Designing a nanobody against a CHC2 zinc finger domain

A binder for this site must solve a mixed chemical problem. The target, a CHC2-type zinc finger domain-containing protein from Paraburkholderia, presents aromatic rings alongside arginines and loops rich in polar groups. Covering the rings calls for nonpolar surface, while any polar group buried along the way needs a hydrogen-bond partner to replace water.

Target sequence: MPSDIIAVVSQFVSLQQGLRAYWGRCPFHDERGMTHFSVNPATQRFYCFGCGRGGGVDDFLRYIEERGKQR

Starting nanobody sequence: QVQLVESGGGLVQAGGTLKLSCAASGSDTHPDFMAWYRQAPGKQRELVASIADFVIRNYADSVKGRFTISKDNAENTLYLRMNSLKPEDTAVYYCKAGTWIGDSVDEYWGQGTQVTVSS

Here is the predicted structure of the unmutated complex.
């Protein structure tokens, strides 16, 4: 079951289940703990309503890699 | 297509109360994300409060315990009840909405309503 976005994202973000999507703190920017990061399991997409980053699993992993680079 | 119209701003003395409204029209869908932001002169726009997925509420530290965000789904209207107002709450308050449309998100902003708190 590789590439399920919930399984991938939950390794980096503590997700809570809402009514239609999962929500957590954005891992790409700091908004003081706000739960503005949304993951839609039906479409396998994410979007942050705080910073506007969005995409699929591959985009998520790319953003995580970019955040982790030190130089 | 979606239009957001804020109302309820005005001039109030410190310690006072206001209730802001943001009516959403032009769509029969309810947004997945709604929020109030504010911007004081010379400052960056900042989050005040949000509702995600109808049930998940967030508040900026500066307003916790004083402000309450709520949504009336029958009227498709977002509210911000502001108690114990302070001069530093003076700002233009903006309503924001966001909606999943298929595999993308549409975002909308209102034009803002002025809140002025006199000392």

Residues are numbered sequentially along each chain, not by an antibody scheme. All structures and effects described here come from computation, not measurement.

At the start, the binder's CDR1 meets target R20 and sets F33 against target W23, H36 and F49. CDR2 runs along the target's 16–21 and 34–36 loops, and CDR3 covers the strands bearing S38, N40 and R45 to Y47. Each variant is built from, and compared with, the best design so far, called the incumbent. Swaps always refer to the binder.

1. With D32S, F54Y and V55I, predicted affinity for the target is similar to the incumbent's. In CDR1, serine gives up the salt bridge from D32 to target R20. In CDR2, tyrosine lies against target L19 and R20 as phenylalanine did, while I55 leaves L19 and only grazes Q17 and G18. The salt bridge appears dispensable in this combination, though the other swaps could mask a cost. The starting design stays.

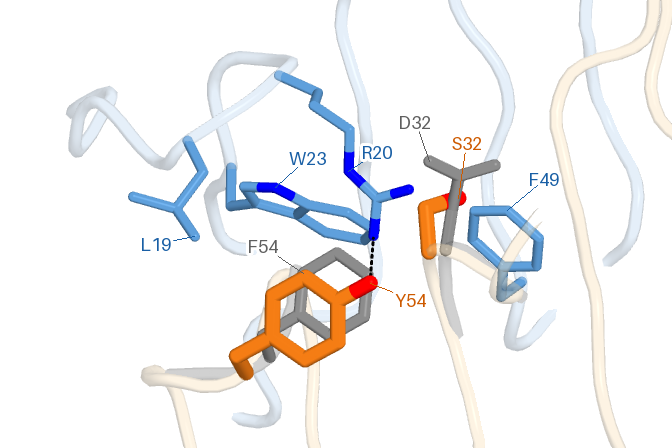
F54Y and D32S near target L19, R20, W23 and F49, with old side chains gray, new ones orange and target residues blue. The close-ups each come from a single predicted structure, whose polar contacts are dashed; the discussion ignores those that don't recur across predictions.

2. The W100I, G102Y variant is predicted to bind worse. W100, in CDR3, hydrogen-bonds to target S38 and spreads over N40, R45, F46 and Y47. Isoleucine has neither the broad ring nor its NH donor, and rests on target F49 instead. Y102 adds only glancing contact, and the backbone hydrogen bonds from binder H30 and D103 to the target disappear. Losing the indole is the likelier cause, and neither swap is kept.

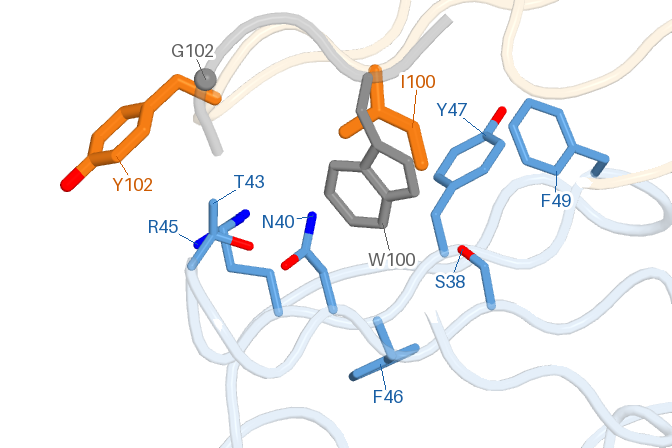
W100I and G102Y near target S38, N40, R45, Y47 and F49.

3. For this binder, I56N with D103P is predicted to help binding. In CDR2, I56 sat against target Q16, W23 and T35, which asparagine merely brushes. In CDR3, proline keeps both the backbone hydrogen bond and the close contact that aspartate made with target R45. Binder W100 settles against target S38, although D53 loses its salt bridge to R20. Proline may stiffen the loop in a useful shape, and asparagine may suit its partly polar surroundings, but their contributions cannot be separated. This variant becomes the incumbent.

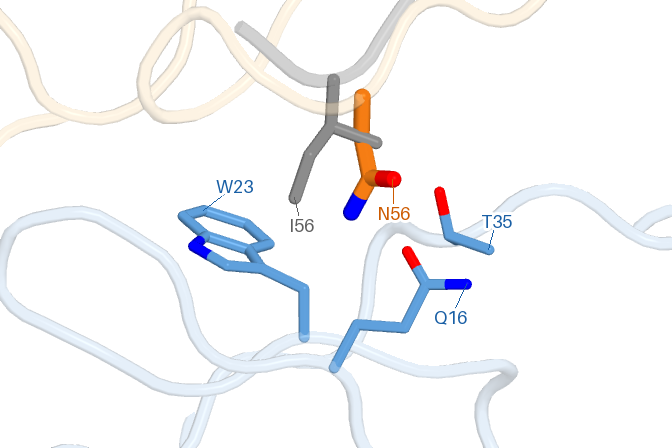
I56N beside target Q16, W23 and T35.

4. In the D32E, F33W, P103V variant, the modelled association is weaker than in the incumbent. E32 retains the salt bridge to target R20, W33 meets the same target rings as F33, and V103 holds R45 while also reaching T43. However, binder K96 loses its hydrogen bond to the backbone of target F49. The larger ring may displace its neighbours, or the loop may miss proline's rigidity. The swaps are dropped.

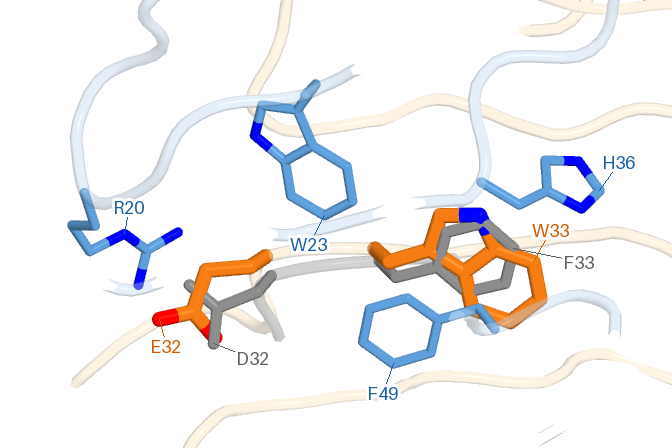
F33W and D32E beside target R20, W23, H36 and F49.

5. The computed outcome of D53E, Y59F and G98S is a loss of binding. In CDR2, glutamate preserves the contacts of D53 with target G18, L19 and W23 and adds hydrogen bonds to the R20 and A21 backbone. F59 remains at the fringe of target M34. In CDR3, S98 presses on target F49, while binder W100 parts from S38 and E107 loses its packing against Y47. Disturbance of CDR3 may outweigh the gains in CDR2, and the incumbent stands.

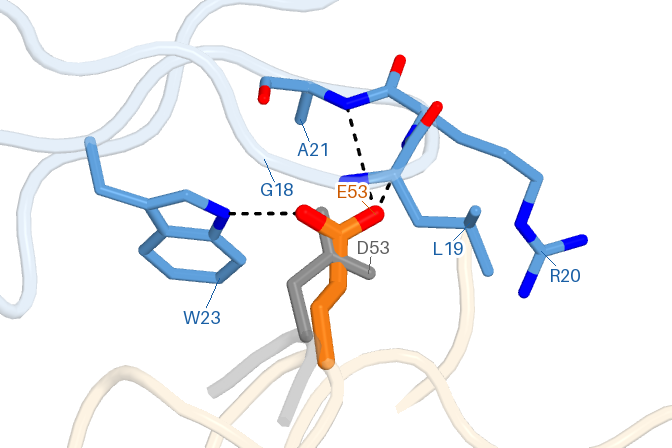
D53E beside target G18, L19, R20, A21 and W23.

6. With F33L, N58K and E107V, predicted affinity is lower. Leucine still reaches the target rings around position 33. In CDR2, however, N58 lay against target M34 and hydrogen-bonded to both the backbone and side chain of T35, whereas lysine simply leans on T35. In CDR3, valine cannot reproduce the hydrogen bond from E107 to target Y47. The missing polar partners offer a plausible explanation, and nothing is carried forward.

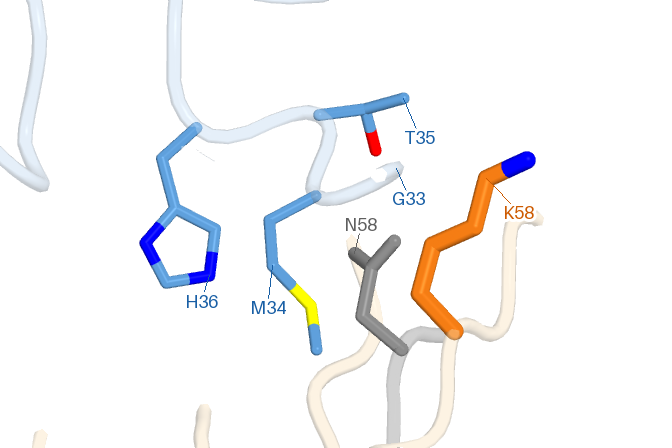
N58K beside target G33, M34, T35 and H36.

7. The N56D, K96L, P103G variant is predicted to bind much worse. D56 only skims target Q16. L96 loses the lysine's hydrogen bond to the target F49 backbone, which binder Y37 now engages. G103 retains the backbone bond to target R45 but has no side chain to lay against it. Binder S50 also releases target H36, and D53 loses its bond to W23. Such scattered losses suggest a shift of the whole interface, and the incumbent remains.

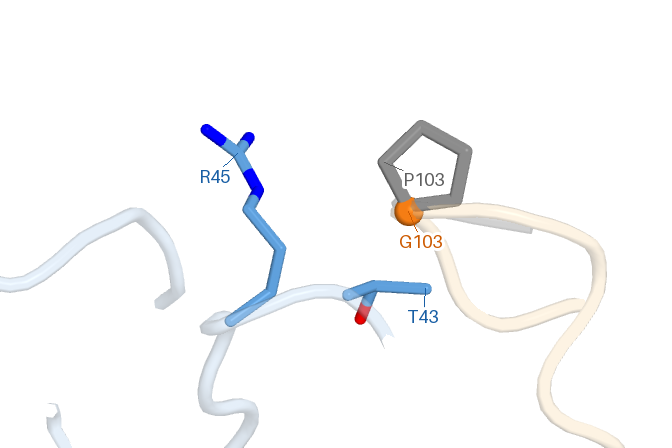
P103G beside target T43 and R45.

8. For this binder, V55N with G102Q is expected to hinder binding. Position 55 has no stable target contact before or after. Glutamine reaches target T43, which glycine scarcely approached, and binder N56 gains a hydrogen bond to T35. The contacts do not explain the decline, although glycine may permit a CDR3 turn that other residues strain. Both swaps are discarded.

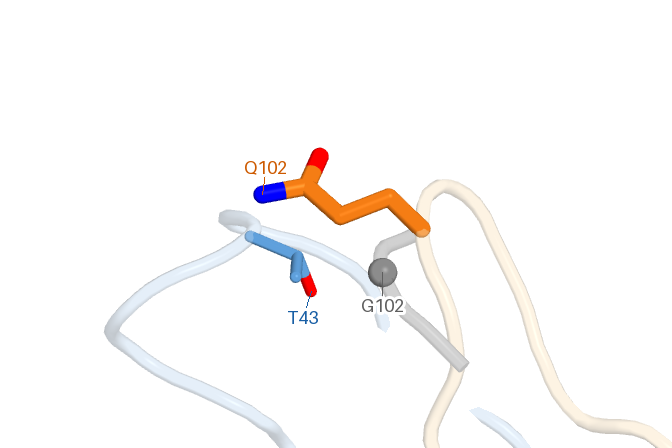
G102Q beside target T43.

9. In the N58R, V105I variant, predicted binding is far weaker than in the incumbent. Arginine keeps contact with target M34 and the backbone bond to T35, but loses the bond to the T35 side chain. It also moves against target H36, as binder L47 and S50 lose their packing there. In CDR3, I105 covers target Y47 and F49 as valine did. Crowding around H36 is a reasonable inference, though the extra bulk at 105 may contribute. The incumbent is unchanged.

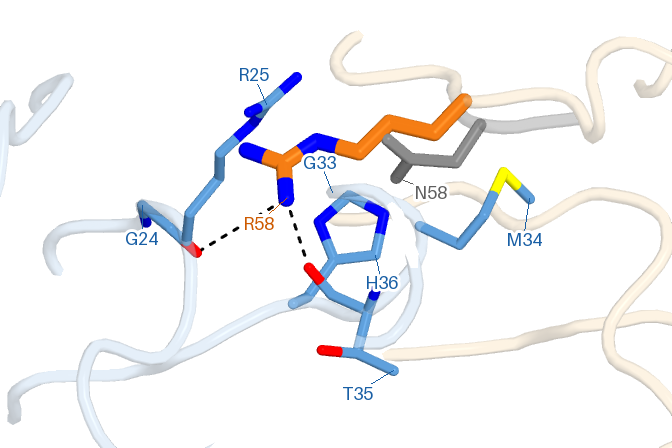
N58R beside target G33, M34, T35 and H36.

10. The predicted outcome of F33L with D53I is a loss of binding. L33 again meets target W23, H36 and F49. Isoleucine at 53 lacks the aspartate's hydrogen bonds to the target L19 backbone and to W23, and it withdraws to the edge of G18 and L19. A hydrocarbon side chain probably leaves these polar groups unsatisfied, despite new contacts from binder V55 and N56. Neither swap is retained.

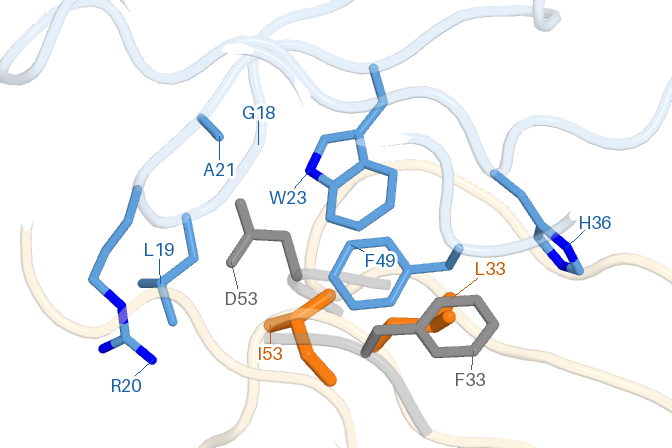
D53I and F33L near target G18, L19, W23, H36 and F49.

11. With N58T, G98Q and G102A, predicted affinity is much lower. No reliable bound arrangement emerges, so the new contacts cannot be described. The variant replaces the asparagine that gripped target T35 together with two CDR3 glycines that may be needed for the loop's shape. Any of these could be responsible, and the incumbent stays.

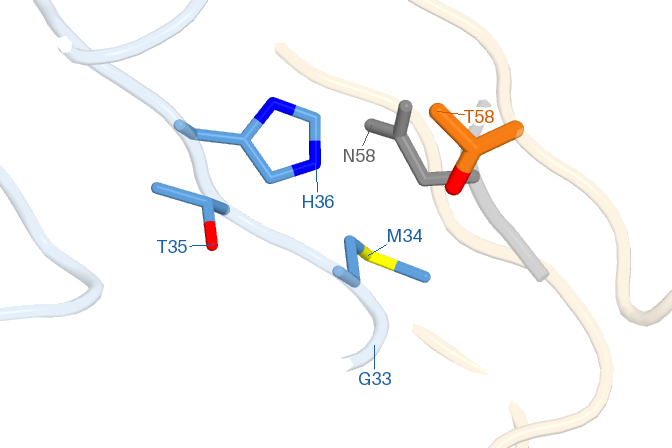
N58T with target G33, M34, T35 and H36.

12. The F33L, N58G variant is predicted to bind worse. Leucine keeps the same target neighbours as phenylalanine, and binder E107 gains contact with target F49. Glycine, however, forfeits the hydrogen bonds to target T35 and hardly reaches M34. Since residues both longer and shorter than N58 appear in poorer variants, its amide seems well matched here, although it is never changed alone. The swaps are set aside.

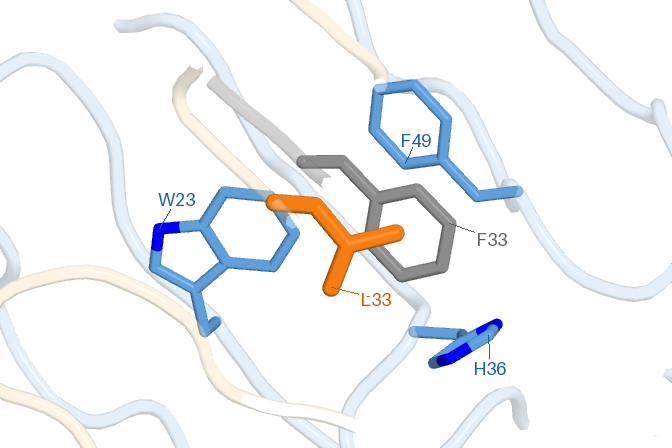
F33L beside target W23, H36 and F49.

13. For this binder, D32T with G102R is computed to hinder binding. T32 trades the salt bridge with target R20 for contact with W23, and binder D53 pairs with R20 instead. R102 makes little contact with target T43, while binder W100 separates from S38. Because variant 1 tolerates losing the D32 charge, disturbance of CDR3 is the more likely explanation. The incumbent is retained.

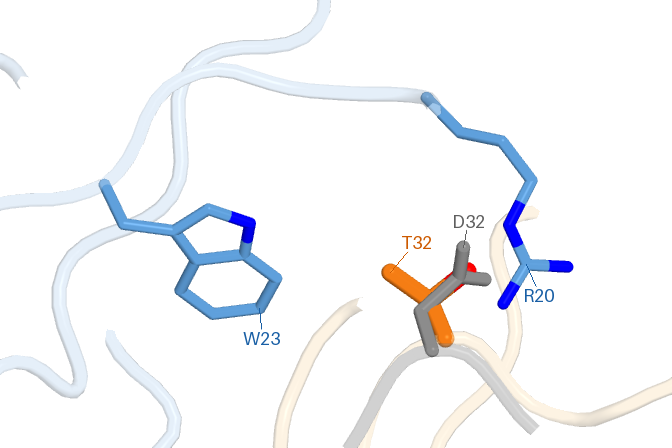
D32T beside target R20 and W23.

14. In the H30E, A52N, F54A variant, predicted binding is stronger than in the incumbent. E30 preserves the CDR1 backbone hydrogen bond to target R20. N52 stays against target W23 and adds hydrogen bonds, which alanine's methyl cannot make, to the backbone and side chain of T35. Position 54 leaves target L19 and, as alanine, tucks against Q16 and W23. Binder D53 gains a backbone-to-backbone bond with L19, and N56 closes on T35. Removing the ring may let CDR2 sit closer while asparagine secures it, though no swap is tested separately. All three enter the new incumbent.

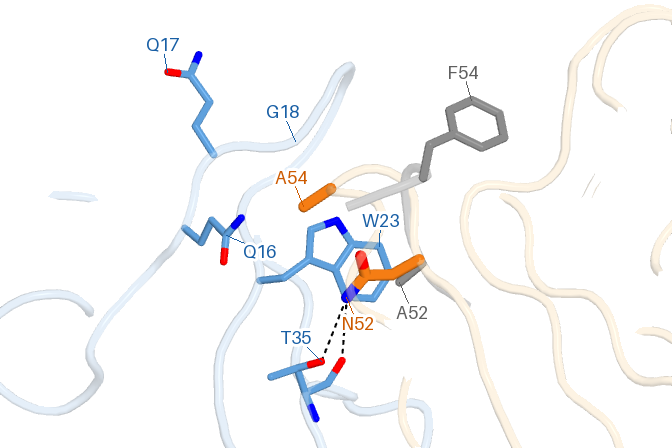
F54A and A52N near target Q16, Q17, G18, W23 and T35, with the old binder laid onto the new pose.

15. The predicted outcome of F33S with Y59F is a large loss of binding. Serine retains contact with target F49 but leaves W23 and H36, while position 59 remains peripheral to M34. Binder N52 loses its bond to the target T35 side chain, and D53 its backbone pairing with L19. A small polar residue probably leaves a gap among the target's rings and unsettles CDR2. The variant is not adopted.

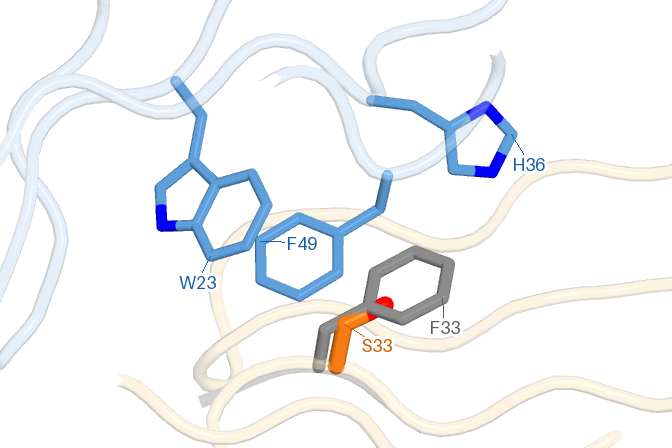
F33S beside target W23, H36 and F49.

16. With N56I, P103E and V105I, predicted affinity is far lower. In this incumbent, N56 hydrogen-bonds to target Q16 and rests on T35; isoleucine gives up both interactions for nonpolar contact with Q16 and W23. E103 lies against target T43 and R45 but loses the backbone bond to R45. I105 keeps its target neighbours, yet binder S50 detaches from target H36. The result is consistent with N56 and P103 being useful, but V105I also appears in the steep decline of variant 9. The incumbent stands.

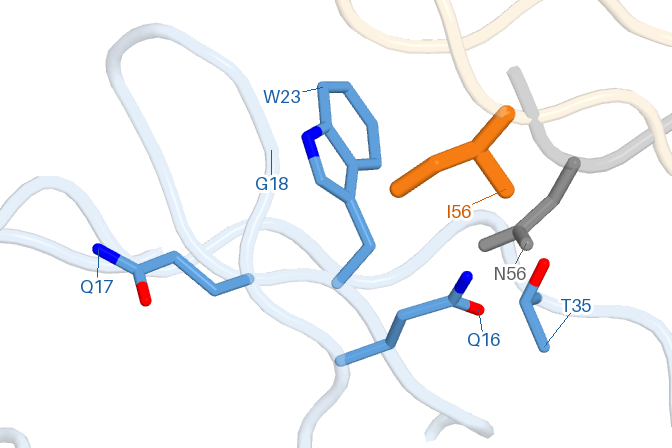
N56I near target Q16, Q17, G18, W23 and T35.

The best design is variant 14, which carries H30E, A52N, F54A, I56N and D103P. It is predicted to bind far better than the starting design, with a confidently modelled interface.

Final nanobody sequence: QVQLVESGGGLVQAGGTLKLSCAASGSDTEPDFMAWYRQAPGKQRELVASINDAVNRNYADSVKGRFTISKDNAENTLYLRMNSLKPEDTAVYYCKAGTWIGPSVDEYWGQGTQVTVSS

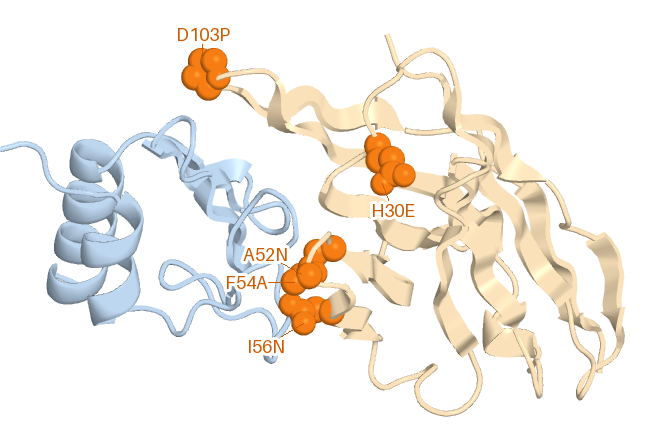
The final complex, with the target pale blue, the binder pale orange and side chains that differ from the start as orange spheres.

For this target, the predictions favor broad rings at two binder positions: phenylalanine at 33, among target W23, H36 and F49, and tryptophan at 100, across the strands from S38 to Y47. In CDR2 they favor compact polar side chains, with N52 and N58 bonding to target T35, N56 to Q16, S50 to H36 and D53 to W23 and the L19 loop, beside a small A54. In CDR3 they favor proline at 103 against target R45, valine at 105 over Y47 and F49, and the hydrogen bonds of K96 and E107.

The predictions disfavor shrinking the two rings, placing hydrocarbon side chains where hydrogen bonds are made, putting long basic residues at 58, and replacing the glycines at 98 and 102. Salt bridges to target R20 appear less important than a close fit to the target's loops. Since every variant combines swaps, each preference for a single position remains an inference.